Scientist: The target is a RidA family protein from an Actinomycetota bacterium: MTGEAPLSDRLETPQMLAPAGLMTPRAHYSHGVATEEWVFVAGETATGPDGQLVGVDDITAQTTQTIANIATVLAEVGLGLGDVVSTTVYLPSFDHYRAFDAAYAAAFGEHRPARATLGCTLVHPALLVEIQAVAVRPRPSVP

The starting antibody Fv, numbered sequentially along each chain, is: VH: QVQLVQSGAEVKKPGSSVKVSCKASGGTSSLITDSWVRQAPGQGLEWMGGILPALGRVNYAQKFQGRVTITADESTSTAYMELSSLRSEDTAVYYCARESLVRPNAQFWGQGTLVTVSS VL: DIQMTQSPSSLSASVGDRVTITCRASQSVSNRLNWYQQKPGKAPKLLIYAASRLNSGVPSRFSGSGSGTDFTLTISSLQPEDFATYYCQQDAIYPRTFGQGTKVEIK

This is the structural model for those sequences.
């Protein structure tokens, strides 16, 4: 067992991600937090580049925009949706689950992260989906 | 692998329009962006605009706003760029390029389409 | 719009030389900076993405560094196939913008 590395050898401060292509957070959170091995993406919603809701009453458009926002966070550290290992999906209603799932599948293509899908109240009634994600970073090559 | 094949070279008169196509093969994700980049003879690369078809989102460089129209037909996997009111300085090679949000290091470029504007 | 300024516009170098090309953005692009290589008559080829990440199949003599507004492409030991024009490009916001290009020529 390798034990804990000396403090000076570890990341002492995780990197807070603030992509220029996303709205500045209006609450106390970062769009993402990168560690050496993992990138944690905040629960994203269907906010467009200007901070306005994309796809009013349209779960397909909202799901697509939400996943595009996740990709924008991952791009800050050179990752893409193909690096996502886990998603947590929050829906205020299952009435449109099939449309959500179809849009989700189209966005990820052949990549299939581990997923949880839950019913819950979201912070604004116009939001139809929120997705939180975790991605893995590649390990450095060693000669 | 994604391949992008563009329509052939064109010779146009000033004041006319040109529409260049870019057909993609391969790829499985709806989250792609198709961009158009031109290069006049002996000059640098100039981004003209791009489209994210899954969201119906189009962006144009200010220089081309009002003269360029970028569209996509997802059923045929084809993007289009139309440039109107052509001038001699629009003589250039026009490239399409695709980026995927699944694999950000995977970019694909078309072979380029020469458009010559002369009287 | 974010203006991208490359320096130098051109340079002459010999095989084996270390070559450094700089790119400055008029406002922060965080690490959303790409480097392209283009040879005459060919489409551009992506070398570096996210400021410092090597694209697949790109030789390790190429490296990128920087964040925010100041970025550098380095070729540690120039090879005959590296004589080309190099462009930086930001993809942080729309419109995407390219630098003017840097032509690397045989001395």

The structures and binding effects we discuss are all computed, not measured.

Will VH S29L let the binder engage the target more strongly? Ser29, in CDR-H1, hydrogen-bonds to the backbone of target Ala107.

Colleague: No, far less strongly, the prediction says, and no reliable binding pose emerges. Leucine cannot make that side-chain bond, and its greasy bulk may suit this spot poorly.

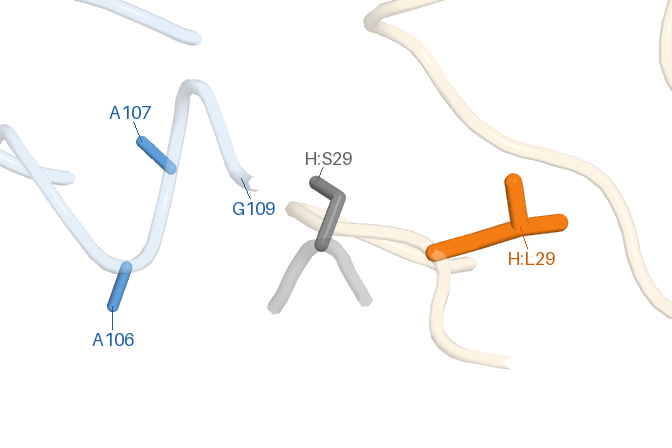
VH S29L overlaid on the earlier pose near target Ala106, Ala107 and Gly109, with the old side chain gray, the new one orange and target residues blue. Each close-up shows one of several predicted models, with close polar atoms joined by dashes; some don't hold up in repeat predictions, and the text doesn't count them.

Scientist: Does the variant with VH P104M and VL A92V hold on more tightly? Pro104, in CDR-H3, rests against target Leu79 and Gly80, while Ala92, in CDR-L3, grazes target Ala20 and Gly21.

Colleague: Seemingly not; its modelled grip loosens. Met104 lies against target Ala75, Gly78 and Leu79, and Val92 still only grazes. VL Tyr49 and Arg53 lose contact with target Gly78. Proline's rigidity may help shape the loop, but either replacement could be responsible.

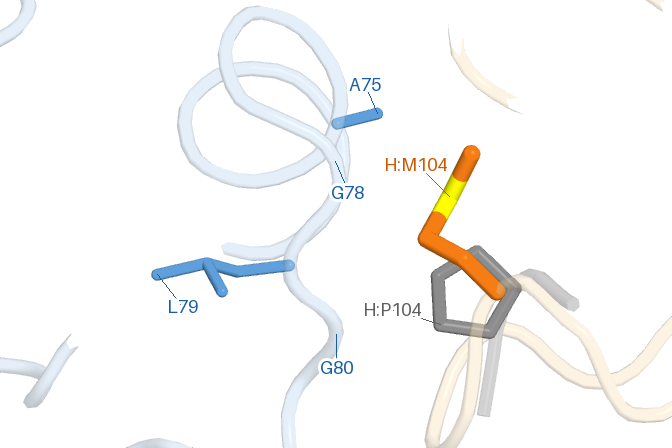
VH P104M beside target Ala75, Gly78, Leu79 and Gly80.

Scientist: What happens to binding if we go with VH S29F and VH L55I? Ser29 has its bond to target Ala107, and Leu55, in CDR-H2, leans on target Thr64 and Gln65.

Colleague: Predicted binding gets much weaker, with no dependable pose. Another large hydrophobe at VH 29 could explain it, though the isoleucine's effect can't be separated out.

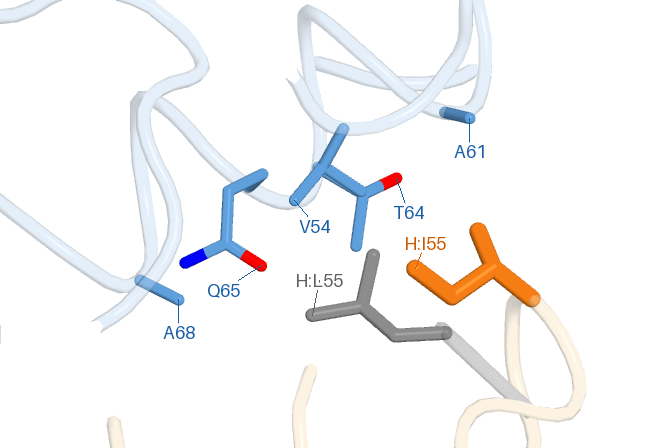
VH L55I near target Val54, Ala61, Thr64, Gln65 and Ala68.

Scientist: Quick sanity check on VH S29N, replacing that same serine by target Ala107: gain, loss, or wash?

Colleague: A predicted wash, so we keep serine. Asn29 only brushes target Ala106, Ala107 and Gly109. The hydrogen bond therefore looks dispensable, and staying small and polar may matter more.

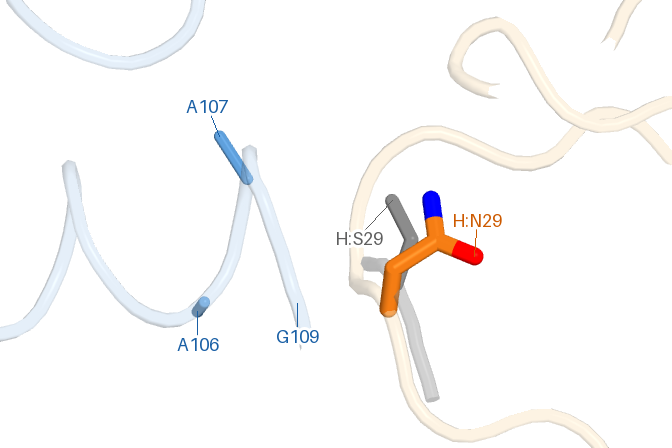
VH S29N beside target Ala106, Ala107 and Gly109.

Scientist: Where does VH L31Q stand relative to the baseline? Leu31, in CDR-H1, nestles against target Ile67, Ala68 and Ala107.

Colleague: Far behind in predicted binding, and without a trustworthy pose. Those helical target residues form a nonpolar patch, where an amide would probably shed water without finding partners.

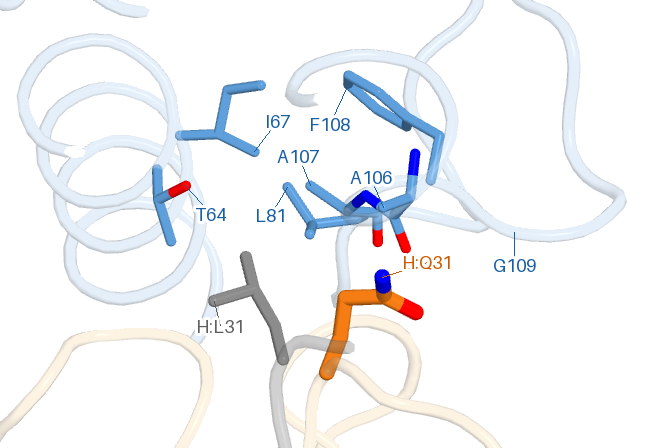
VH L31Q overlaid on the earlier pose near target Thr64, Ile67, Leu81 and Ala106 through Gly109.

Scientist: Will VH L31S, on that same patch, let the binder engage more strongly?

Colleague: No, much less strongly by prediction, and again the pose is uncertain. Serine is polar and probably too short to cover the patch. Both results suggest that leucine is a hydrophobic anchor.

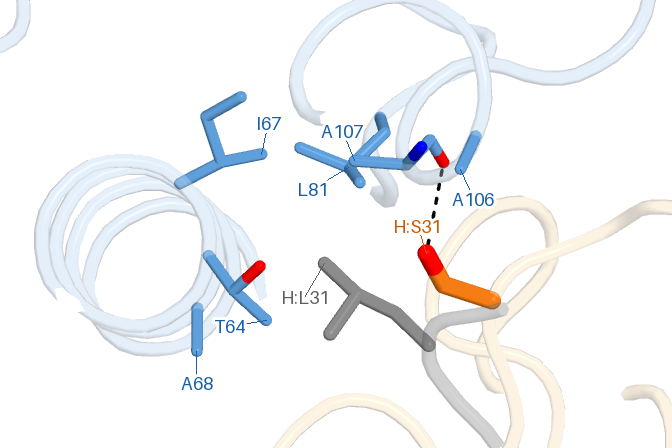
VH L31S near target Thr64, Ile67, Ala68, Leu81, Ala106 and Ala107.

Scientist: Does the VL N31Q variant hold on more tightly? Asn31, in CDR-L1, sits against target Glu76 and hydrogen-bonds to its backbone.

Colleague: Seemingly yes, in the model, and it becomes the baseline. Yet the longer Gln31 makes only glancing contact with Glu76, so its contacts don't explain the gain.

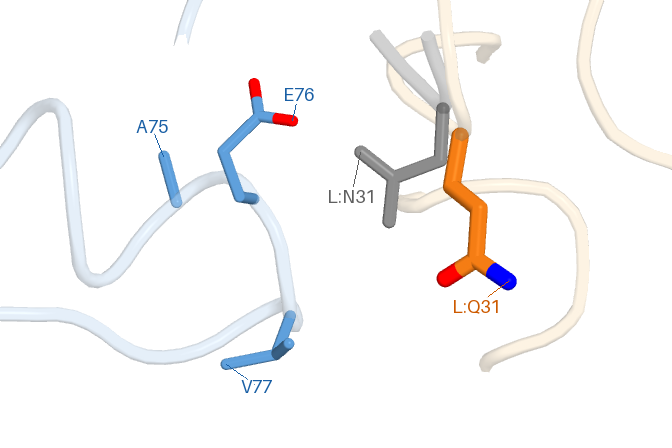
VL N31Q beside target Ala75, Glu76 and Val77.

Scientist: What happens if we add VH V102A and VL R53F? Val102, in CDR-H3, touches target Leu81 and makes backbone hydrogen bonds with Leu81 and Gly82. Arg53, in CDR-L2, bonds to the backbone of target Val77 and lies against Gly78, near Arg137.

Colleague: Predicted binding improves, and both carry forward. Ala102 retains only the backbone bond to target Leu81, while Phe53 covers target Val77 and Gly78. Elsewhere, VH Leu55 reaches target Ala61 and VL Ser30 bonds to the backbone of target Ala20, though VL Arg32 loses a salt bridge to target Glu76. Removing a positive charge near target Arg137 plausibly helps, but neither replacement is tested alone.

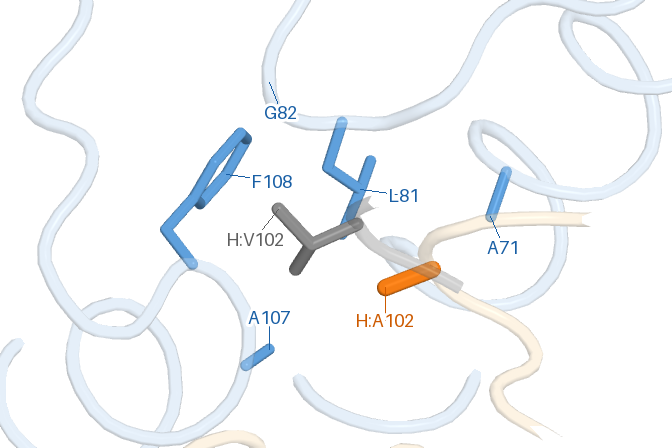
VH V102A near target Ala71, Leu81, Gly82, Ala107 and Phe108.

Scientist: Quick check on VH L31F, with Leu31 now against target Thr64, Ala68 and Ala107: gain, loss, or wash?

Colleague: A computed wash, so leucine stays. Phe31 also reaches target Ile67 and Leu81, while VH Ser30 loses a bond to the backbone of target Ala107. The patch apparently wants a sizable hydrophobe, with no reward for extra bulk.

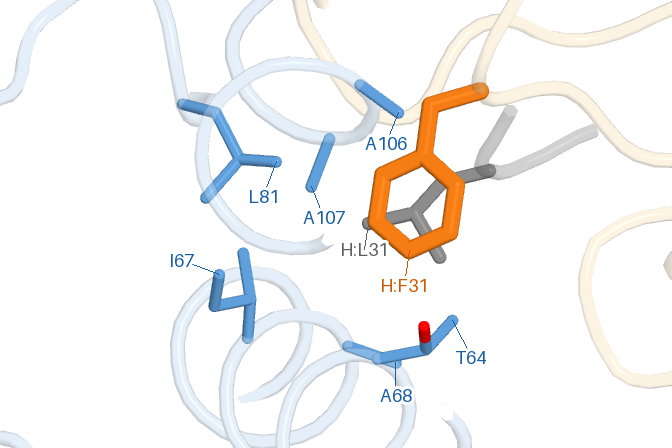
VH L31F among target Thr64, Ile67, Ala68, Leu81, Ala106 and Ala107.

Scientist: Where does VL S30R stand against the baseline? Ser30, in CDR-L1, hydrogen-bonds to target Glu76 and the backbone of target Ala20.

Colleague: Far behind, as predicted binding goes. Arg30 forms a salt bridge with Glu76 but gives up the Ala20 bond. VH Ser30 also loses its bond to target Ala107, and VH Pro104 leaves target Gly78. Arginine may be too long here, disturbing the fit despite the charge match.

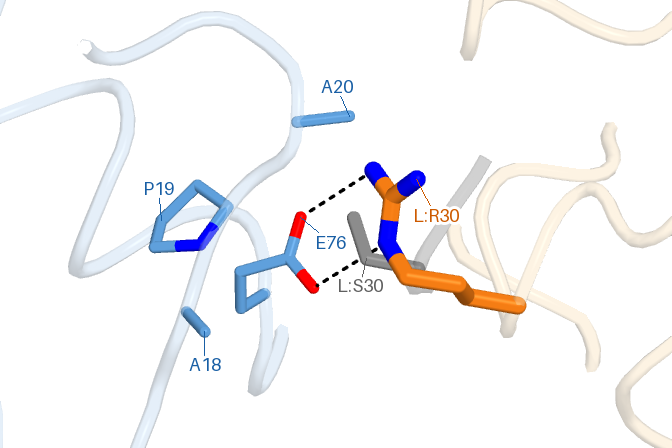
VL S30R near target Ala18, Pro19, Ala20 and Glu76.

Scientist: Will VH A102M let the binder engage more strongly? Ala102 has just its backbone bond with target Leu81.

Colleague: Yes, more strongly in the prediction, making this the baseline. Met102 keeps that bond, restores the one to target Gly82, and fits against target Leu81, Phe108 and His111. Its long, flexible side chain probably fills space that alanine leaves empty, outweighing the loss of VH Ser30's bond to target Ala107.

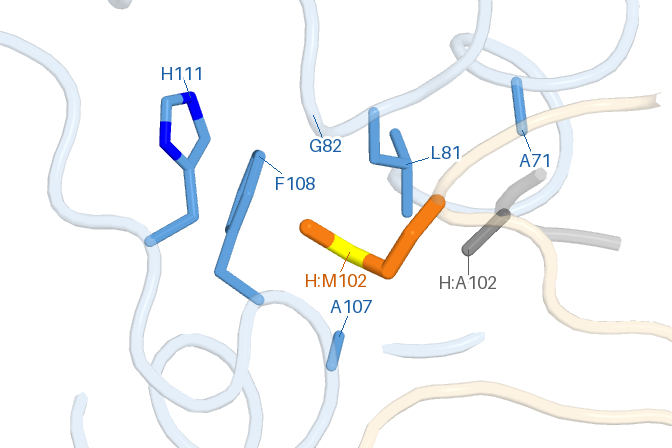
VH A102M among target Ala71, Leu81, Gly82, Ala107, Phe108 and His111.

Scientist: Does the variant with VL R32K and VL A92Q hold on more tightly? Arg32, in CDR-L1, lies against target Ala75 and Glu76, and Ala92 skims target Ala20 and Gly21.

Colleague: Seemingly not; its predicted grip loosens. Lys32 keeps those contacts and adds a salt bridge to Glu76, while Gln92 hardly meets Ala20. VH residues 28 to 30 gain hydrogen bonds, but VH Leu31 loses target Thr64 and its backbone bond with Ala107, and VH Leu55 loses target Ala61. That shift may be the cost, though I can't assign it to either replacement.

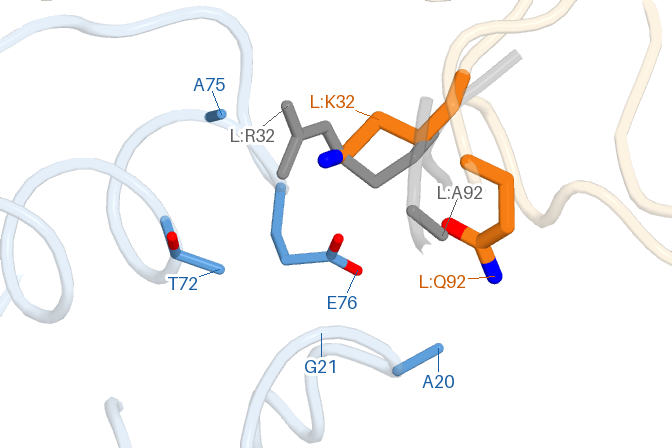
VL R32K and A92Q near target Ala20, Gly21, Thr72, Ala75 and Glu76.

Scientist: What happens if we go with VH M102V and VL I93G? Met102 contacts target Leu81, Gly82, Phe108 and His111, and Ile93, in CDR-L3, rests on target Ala20.

Colleague: Modelled binding gets much weaker. Val102 keeps the backbone bonds and Leu81 but falls short of Phe108 and His111, and Gly93 has no lasting target contact. VH Leu31 and Leu55 slip as in the previous variant. Lost nonpolar contact at both replaced positions probably contributes, in unknown shares.

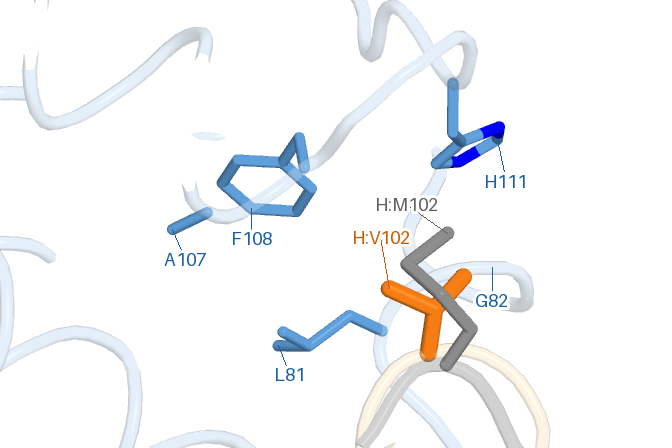
VH M102V near target Leu81, Gly82, Ala107, Phe108 and His111.

Scientist: Quick check on VL S30N: gain, loss, or wash? Ser30 now touches target Pro19 and Ala20, bonding to Ala20 and Glu76.

Colleague: A wash by prediction, so serine stays. Asn30 keeps a bond to target Glu76 and switches to the backbone of target Ala18. VH Ser29 and Ser30 gain bonds while VH Leu31 and Leu101 lose some contact. A compact polar residue seems sufficient at VL 30.

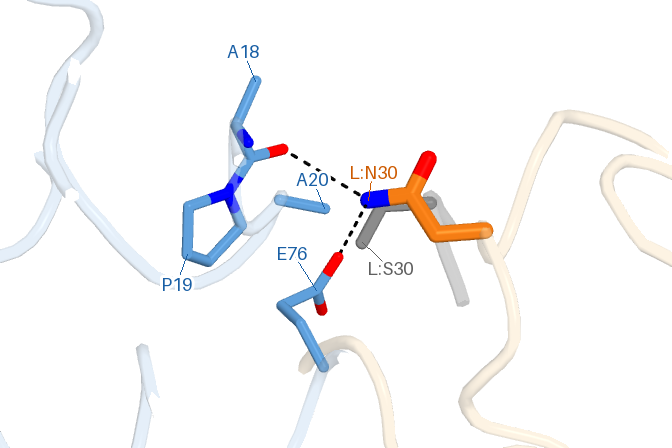
VL S30N near target Ala18, Pro19, Ala20 and Glu76.

Scientist: Which design is best overall?

Colleague: The one with VH V102M, VL N31Q and VL R53F. It has a confidently modelled interface and is predicted to bind far better than the start: VH: QVQLVQSGAEVKKPGSSVKVSCKASGGTSSLITDSWVRQAPGQGLEWMGGILPALGRVNYAQKFQGRVTITADESTSTAYMELSSLRSEDTAVYYCARESLMRPNAQFWGQGTLVTVSS VL: DIQMTQSPSSLSASVGDRVTITCRASQSVSQRLNWYQQKPGKAPKLLIYAASFLNSGVPSRFSGSGSGTDFTLTISSLQPEDFATYYCQQDAIYPRTFGQGTKVEIK

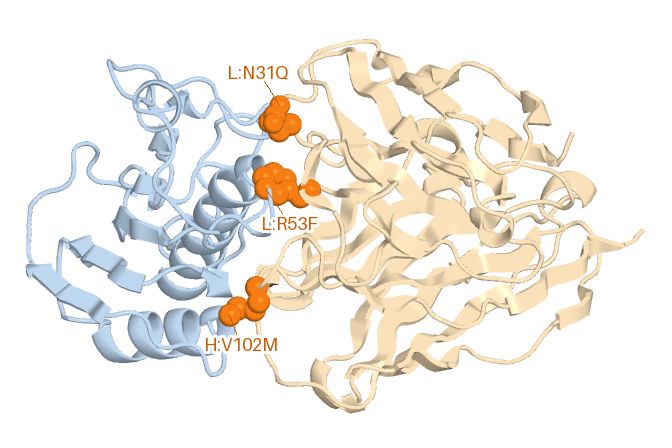
The final complex, with the target pale blue, the binder pale orange and side chains that differ from the start as orange spheres.

Scientist: So what does this target want from a binder?

Colleague: The predictions favor hydrophobic anchors: leucine or phenylalanine at VH 31, against target Ala68 and Ala107, and methionine at VH 102, reaching target Phe108 and His111. VH Leu101 and Met102 also make backbone bonds with target Leu81.

Around them, the predictions favor compact polar residues at VH 29 and VL 30, and glutamine at VL 31, beside target Glu76. Phenylalanine at VL 53 looks suitable, and VH Leu55, VH Pro104 and VL Ile93 seem worth keeping, though that evidence comes from paired replacements.

They argue against polar residues at VH 31, large hydrophobes at VH 29 and arginine at VL 30. Neither variant that adds a salt bridge to target Glu76 improves predicted binding, so preserving the overall fit appears to matter more than pairing that charge.